Biochemist: The target is a DUF6318 domain-containing protein from Rothia: MKFGDYQTVGKFEAGTVEHPAVSTPIPRPHQTFQDYYVSNIYSAVGLWVSALNYLLLTGEVEPLKVIDPELKTARPDIVKLYEDETGWVMSQDKSPLKGELLEPHPAETLEDSKVFTWSARLNVDADALVFYADTKESRPLADVLRLQSGEVQLQIAYVEGKWRSDTAYHSIYTVS

The starting minibinder is: NEKKAFEKKLDNILFRIFPTEDLEEFKRAEKQLQQLPNEFPAYKEIVDIKLELVAELREELEQ

This is the structural model for those sequences.
Amino acid sequence: MKFGDYQTVGKFEAGTVEHPAVSTPIPRPHQTFQDYYVSNIYSAVGLWVSALNYLLLTGEVEPLKVIDPELKTARPDIVKLYEDETGWVMSQDKSPLKGELLEPHPAETLEDSKVFTWSARLNVDADALVFYADTKESRPLADVLRLQSGEVQLQIAYVEGKWRSDTAYHSIYTVS
Amino acid sequence: NEKKAFEKKLDNILFRIFPTEDLEEFKRAEKQLQQLPNEFPAYKEIVDIKLELVAELREELEQ
């Protein structure tokens, strides 16, 4: 699954044991994203996946707030690594979290509800690592994120003129 | 009014484009999108924005 609208801020360099990622492209909505076109749900899912990857690689939550203003699907454990400068994600791929839509169209929950579901498969790149600079240890990103299952039912609603994710945290991640 | 008819046709075309991995189906639907302003000239600016997004997706599909 691809989402193609980004602000390029330089040449991407993956994080290493010496530094976090540099010049990670910033995901942003396209010009007509917030208009009510049902096809924009595809763009909403793409933005959500891209913004989660941006959070993983930079610790920044602002792009995610566009689709998930309450940060329901954020990873505060990852954000804290960047805030404390105690670790970061190392990934050669700018999108270590992968999404695949399992149906050709979203489904509206009830006629004219403007609440839609769309099943997706989520995967974490096996080569992506979380580096903990204070202990100099690395863990696979897959082991840190611990996705609930391979399939998740995404929920996207059009509320007050905006597309919003209403997907629950526990539908994506295992709760400890 | 004409807006609803445009929205329905736009969405139908884009849902054929966005999830497909079949390049021939993609190109066929992309051509229909290009022709949509012939029927709905008032919405040409919106269609042009969608065409830019679709062109980026096509390049990625072609690798």
């Amino acid at each position: 699954m691809k989402f193609g609208d980004y602000q390029t801020v330089g040449k991407f360099e993956a994080g290493t044991v010496e530094h976090p990622a540099v010049s990670t492209p910033i995901p942003r909505p396209h010009q007509t994203f917030q208009d009510y076109y049902v096809s924009n749900i595809y763009s909403a899912v793409g933005l959500w996946v891209s913004a989660l990857n941006y959070l993983l690689l930079t610790g920044e939550v602002e792009p995610l707030k566009v689709i998930d203003p309450e940060l329901k699907t954020a990873r505060p454990d990852i954000v804290k690594l960047y805030e404390d400068e105690t670790g970061w994600v190392m990934s050669q791929d700018k999108s270590p979290l992968k999404g695949e839509l399992l149906e050709p169209h979203p489904a509206e929950t009830l006629e004219d509800s403007k609440v839609f579901t769309w099943s997706a498969r989520l995967n974490v790149d096996a080569d992506a690592l979380v580096f903990y600079a204070d202990t100099k240890e690395s863990r696979p990103l897959a082991d840190v994120l611990r996705l609930q299952s391979g399939e998740v039912q995404l929920q996207i609603a059009y509320v007050e003129g905006k597309w919003r994710s209403d997907t629950a945290y526990h539908s994506i991640y295992t709760v400890s | 009014n004409e807006k609803k008819a445009f929205e329905k046709k736009l969405d139908n075309i884009l849902f054929r484009i966005f999830p497909t991995e079949d390049l021939e189906e993609f190109k066929r639907a992309e051509k229909q999108l290009q022709q949509l302003p012939n029927e709905f000239p008032a919405y040409k600016e919106i269609v042009d924005i969608k065409l830019e997004l679709v062109a980026e997706l096509r390049e990625e599909l072609e690798q």

Structural biologist: All the structures and binding outcomes here are computer predictions, not measurements.

Biochemist: What does F15Y do to the binder?

Structural biologist: Phe15, in helix 1, rests against the target's Val38, Ser39, His105, Pro106 and Trp118. With tyrosine, the modelled interaction gets weaker. No reliable pose emerges, perhaps because this largely nonpolar patch accommodates the extra hydroxyl poorly.

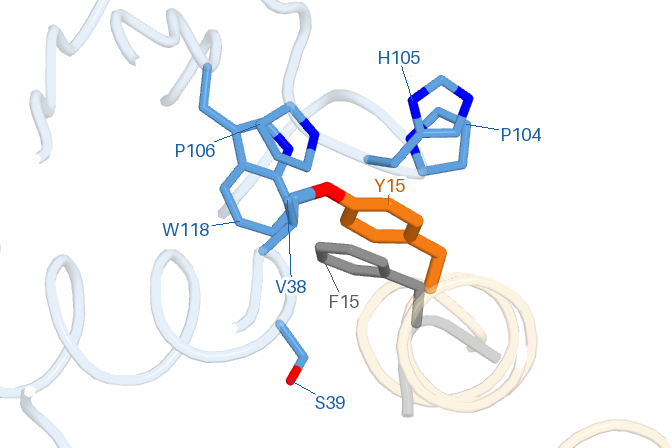
F15Y (old side chain gray, new orange) with target residues in blue, including Val38, His105 and Trp118. Here and below, any dashes link polar atoms that lie close in one sampled model; the text follows the consensus of the predictions, so the two can differ.

Biochemist: And L14S?

Structural biologist: Leu14, on the same helix, lies against target Ser39. The modelled interface deteriorates sharply, leaving the binder's position uncertain. Serine is probably too small and polar to replace leucine's packing.

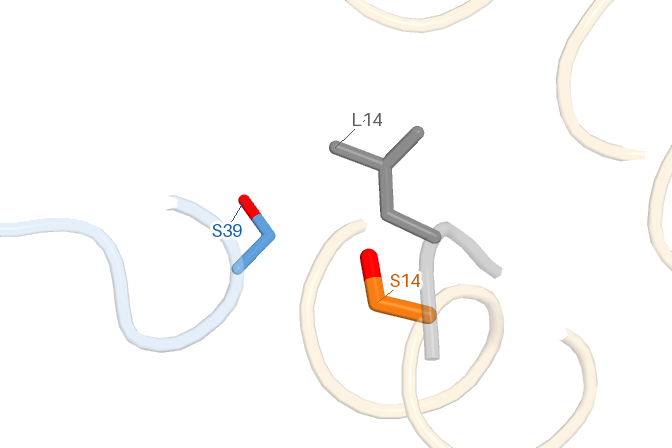
L14S beside target Ser39.

Biochemist: What about F15I?

Structural biologist: This removes the ring from the target patch around His105 and Trp118, and is computed to be unfavorable. The mutant has no dependable pose; isoleucine's branch near the backbone may fit poorly here.

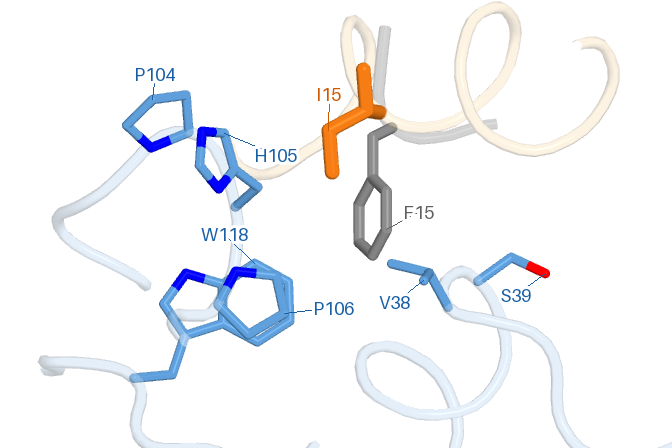
F15I with target Val38, His105 and Trp118.

Biochemist: How does L53Q fare?

Structural biologist: Leu53, in helix 3, only grazes target His30 and Ser43. The modelled interaction gets stronger, so L53Q enters the baseline, the best design so far. Gln53 settles against His30, and its amide plausibly suits these polar surroundings better.

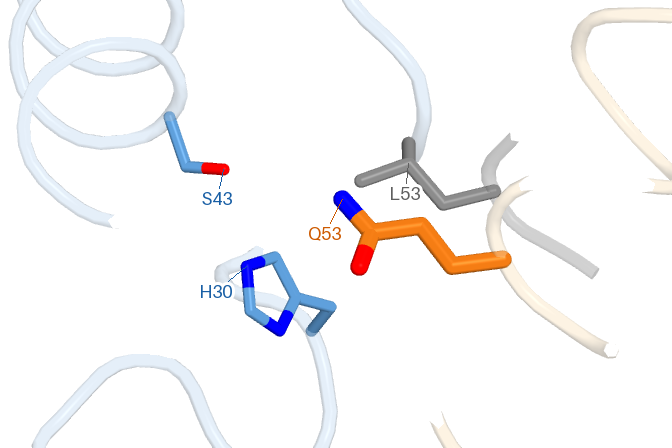
L53Q with target His30 and Ser43.

Biochemist: What happens with F6D?

Structural biologist: Phe6, in helix 1, just brushes target Tyr37. Aspartate is computed to be highly unfavorable, with no convincing placement. So light a contact hardly explains that; the ring may also support the binder's fold.

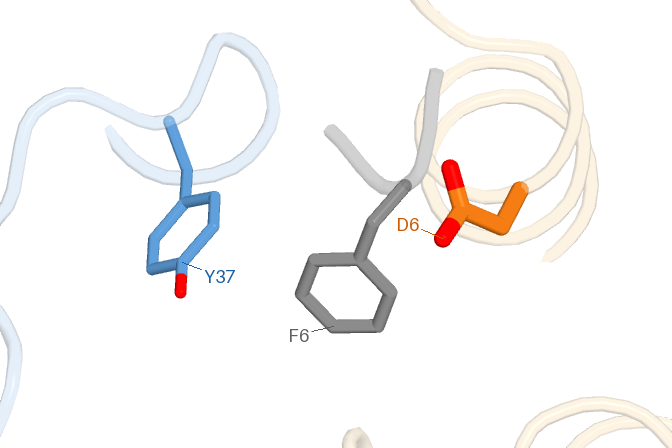
F6D near target Tyr37.

Biochemist: And E21F together with K50I?

Structural biologist: Loop residue Glu21 has no lasting target contact, while Lys50, in helix 3, hydrogen-bonds to target Thr32 and Asn40 and leans on Tyr37. The modelled interaction gets much weaker, and the pose is unresolved. Losing those bonds is a plausible cause, but the two mutations' effects cannot be separated.

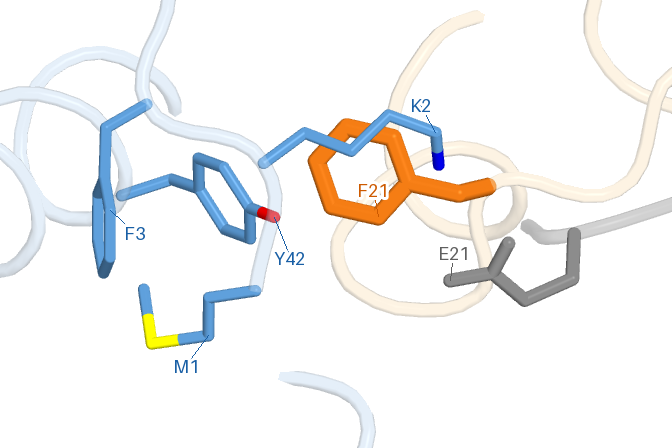
E21F, overlaid on the baseline pose, with target Lys2, Phe3 and Tyr42.

Biochemist: What does F6L give?

Structural biologist: Leucine replaces the ring that skims target Tyr37, and the modelled interface deteriorates badly. No clear pose remains. Taken with aspartate, this suggests that position 6 needs phenylalanine's size or shape as well as its hydrophobicity.

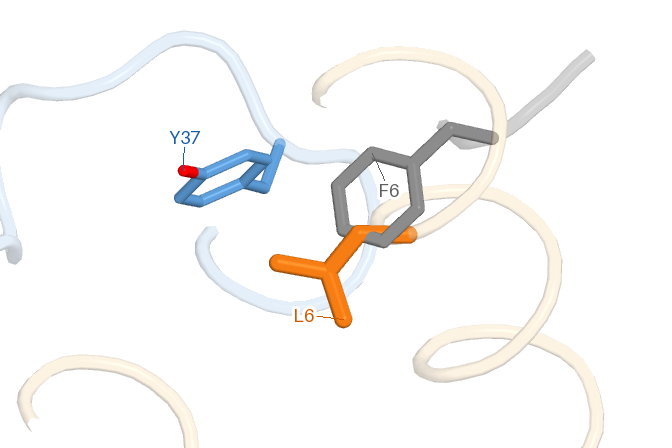
F6L near target Tyr37.

Biochemist: How about F18N with T20E?

Structural biologist: Phe18, in helix 1, contacts target Ser39 and Tyr42, and its backbone hydrogen-bonds to that tyrosine. Thr20, in the binder's loop, lightly touches target Lys2. The pair is computed to be very unfavorable, without a trustworthy pose. Lost aromatic packing, the added charge or both could be responsible.

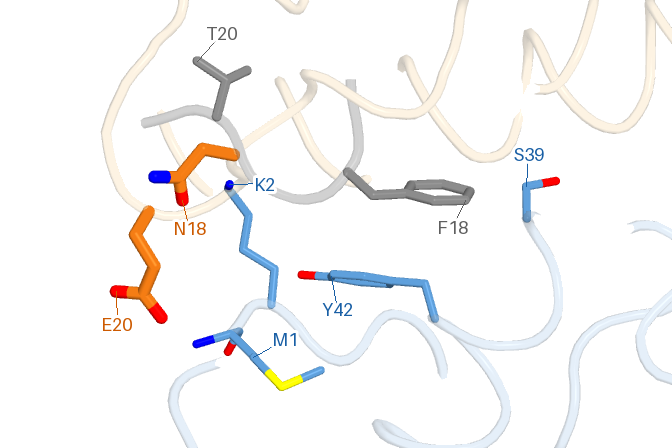
F18N and T20E, overlaid on the baseline pose, with target Lys2, Ser39 and Tyr42.

Biochemist: And F18I?

Structural biologist: With isoleucine replacing the ring against target Ser39 and Tyr42, the modelled interaction gets weaker. The binder cannot be placed with confidence, and a compact, branched side chain may cover this surface less well.

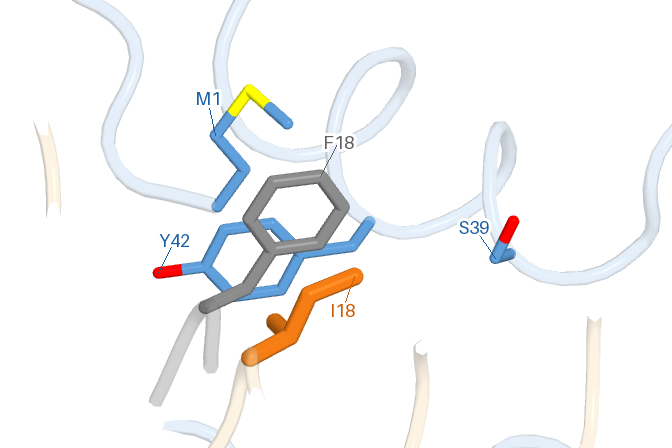
F18I with target Ser39 and Tyr42.

Biochemist: What about F15L?

Structural biologist: Phe15 still meets target Val38, Ser39, His105, Pro106 and Trp118. The modelled interface improves, and F15L joins L53Q in the baseline. Leu15 touches just Ser39 and His105, so broader contact is not the explanation. Its shape may fit more easily than either aromatic ring or isoleucine.

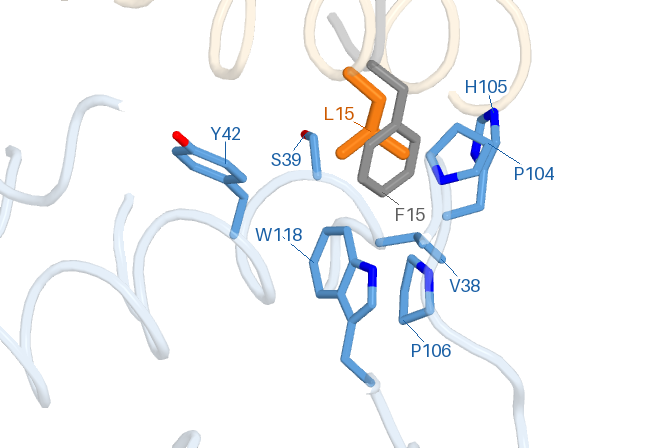
F15L with target Ser39, His105 and Trp118.

Biochemist: What comes of Q53Y?

Structural biologist: Gln53 sits against target His30. With tyrosine, the modelled interaction gets far weaker. Tyr53 keeps that contact and hydrogen-bonds to target Ser43. Elsewhere, binder Pro19 picks up target Glu103 and Pro104, binder Glu60 reaches target Lys2, and binder Asp11 loses its packing against target Ser39. The larger ring may shift the binder into a poorer position.

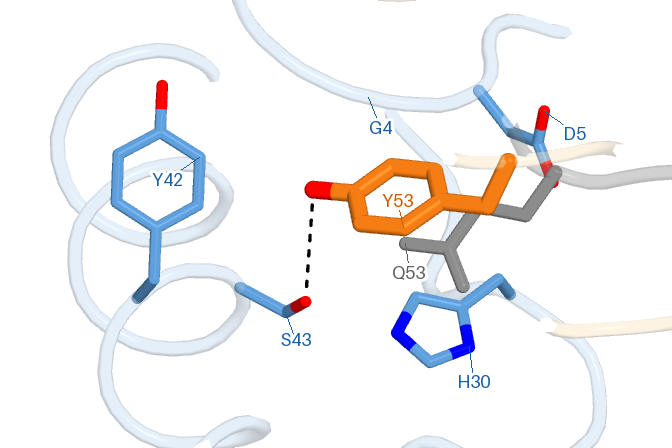
Q53Y with target Asp5, His30 and Ser43.

Biochemist: And N12D?

Structural biologist: Asn12, in helix 1, makes glancing contact with target His105. The modelled interaction is essentially unchanged, and the baseline keeps asparagine. Asp12 has no persistent target contact, suggesting a peripheral position.

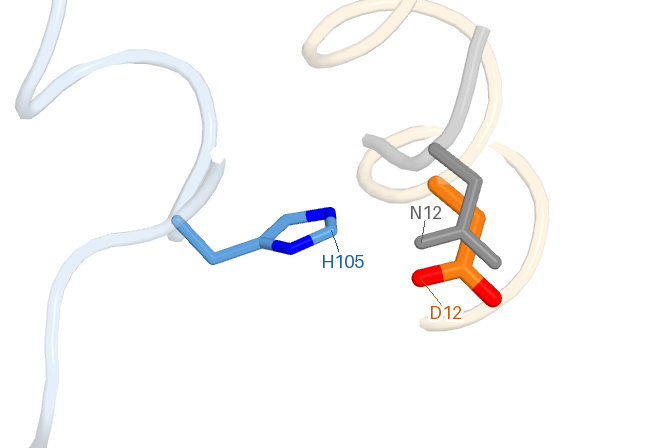
N12D near target His105.

Biochemist: What does T20R do?

Structural biologist: Thr20 only just reaches target Lys2. Arginine is computed to be strongly unfavorable and yields no reliable pose. Repulsion from that lysine is possible, though the loop may simply need threonine to hold its shape.

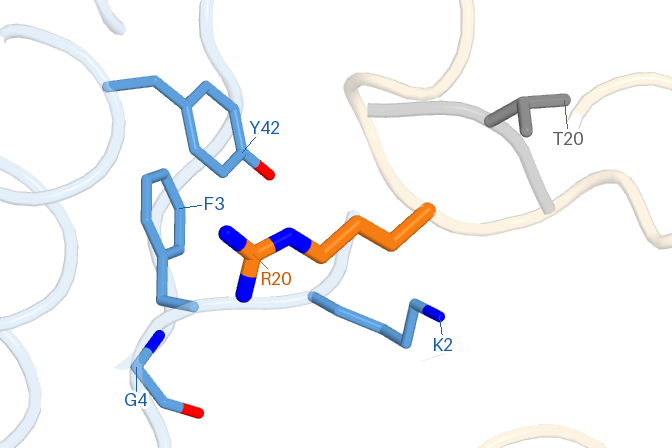
T20R, overlaid on the baseline pose, with target Lys2 and Tyr42.

Biochemist: How do P19K and L57Y fare together?

Structural biologist: Loop residue Pro19 rests on target Tyr42, and Leu57, in helix 3, grazes target Lys2. The modelled interface deteriorates greatly. Yet Lys19 touches target Tyr42 and Pro104 and hydrogen-bonds to the backbone of Leu101 and Glu103, while binder Tyr57 meets target Gly4. These contacts do not explain the decline; losing proline's rigidity might, but either mutation could be responsible.

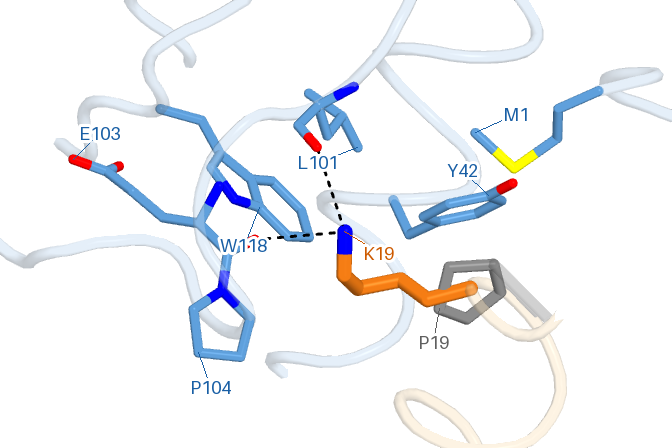
P19K with target Tyr42, Leu101, Glu103 and Pro104.

Biochemist: And F18N alone?

Structural biologist: Phe18 still lies against target Ser39 and Tyr42, with its backbone bond to the latter. The modelled interaction gets much weaker, and placement becomes uncertain. Isoleucine costs less on its own baseline, suggesting that nonpolar bulk helps and a ring helps more.

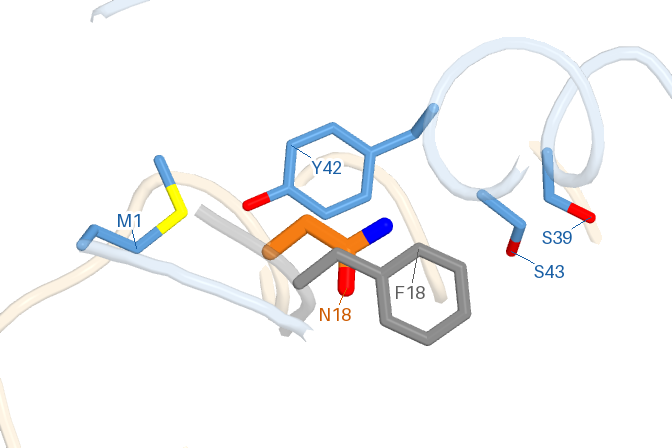
F18N with target Ser39, Tyr42 and Ser43.

Biochemist: What about L10F with Q53Y?

Structural biologist: Leu10, in helix 1, contacts target Tyr37, and binder Gln53 contacts target His30. The pair is computed to be highly favorable and is carried forward. Phe10 lies against Tyr37, while Tyr53 touches target His30 and Asp5 and hydrogen-bonds to the aspartate. Since Q53Y alone is predicted to harm the same baseline, L10F makes the difference here, perhaps by seating the binder so that the tyrosine fits. Its effect without Tyr53 is unknown.

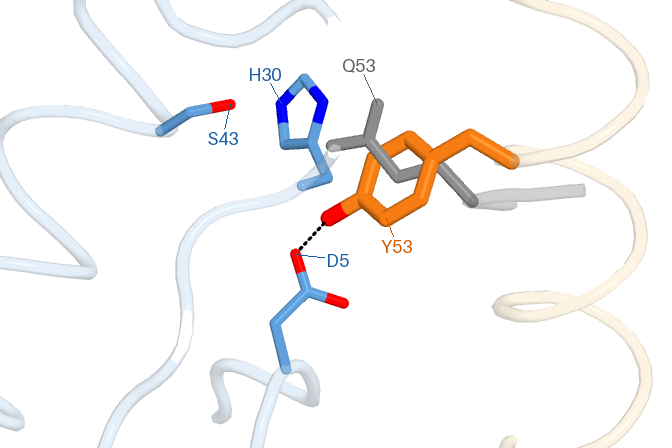
Q53Y in the double mutant, with target Asp5, His30 and Ser43.

Biochemist: Which design ranks highest overall?

Structural biologist: The one carrying L10F, F15L and L53Y relative to the start. Its modelled interaction is far stronger, and its interface is confidently predicted: NEKKAFEKKFDNILLRIFPTEDLEEFKRAEKQLQQLPNEFPAYKEIVDIKLEYVAELREELEQ

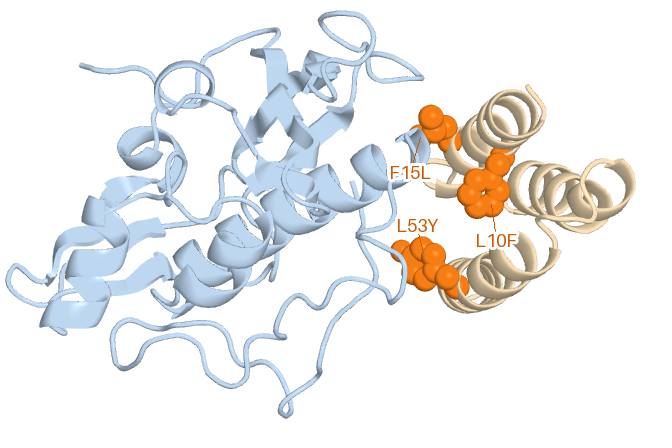
The final complex, target pale blue and binder pale orange, with side chains that differ from the start as orange spheres.

Biochemist: So what does this target want from a binder?

Structural biologist: The predictions favor nonpolar packing from helix 1: Phe10 against target Tyr37, Leu14 against Ser39, Leu15 against Ser39 and His105, and Phe18 against Ser39 and Tyr42. Hydrogen bonds accompany it, from binder Asp11 to target Val38 and Ser39 and from binder Lys50 to target Thr32 and Asn40, although no mutant isolates either residue. Near target Asp5 and His30, they favor tyrosine at binder position 53 when Phe10 is present, and glutamine when it is not.

They also favor keeping the binder's Phe6 and Thr20, despite their faint contacts, and, less certainly, Pro19. They disfavor small polar residues at 14 and 18, isoleucine at 15 or 18, and tyrosine at 15. Extra contacts alone do not ensure stronger predicted binding; each side chain has to suit the rest of the interface.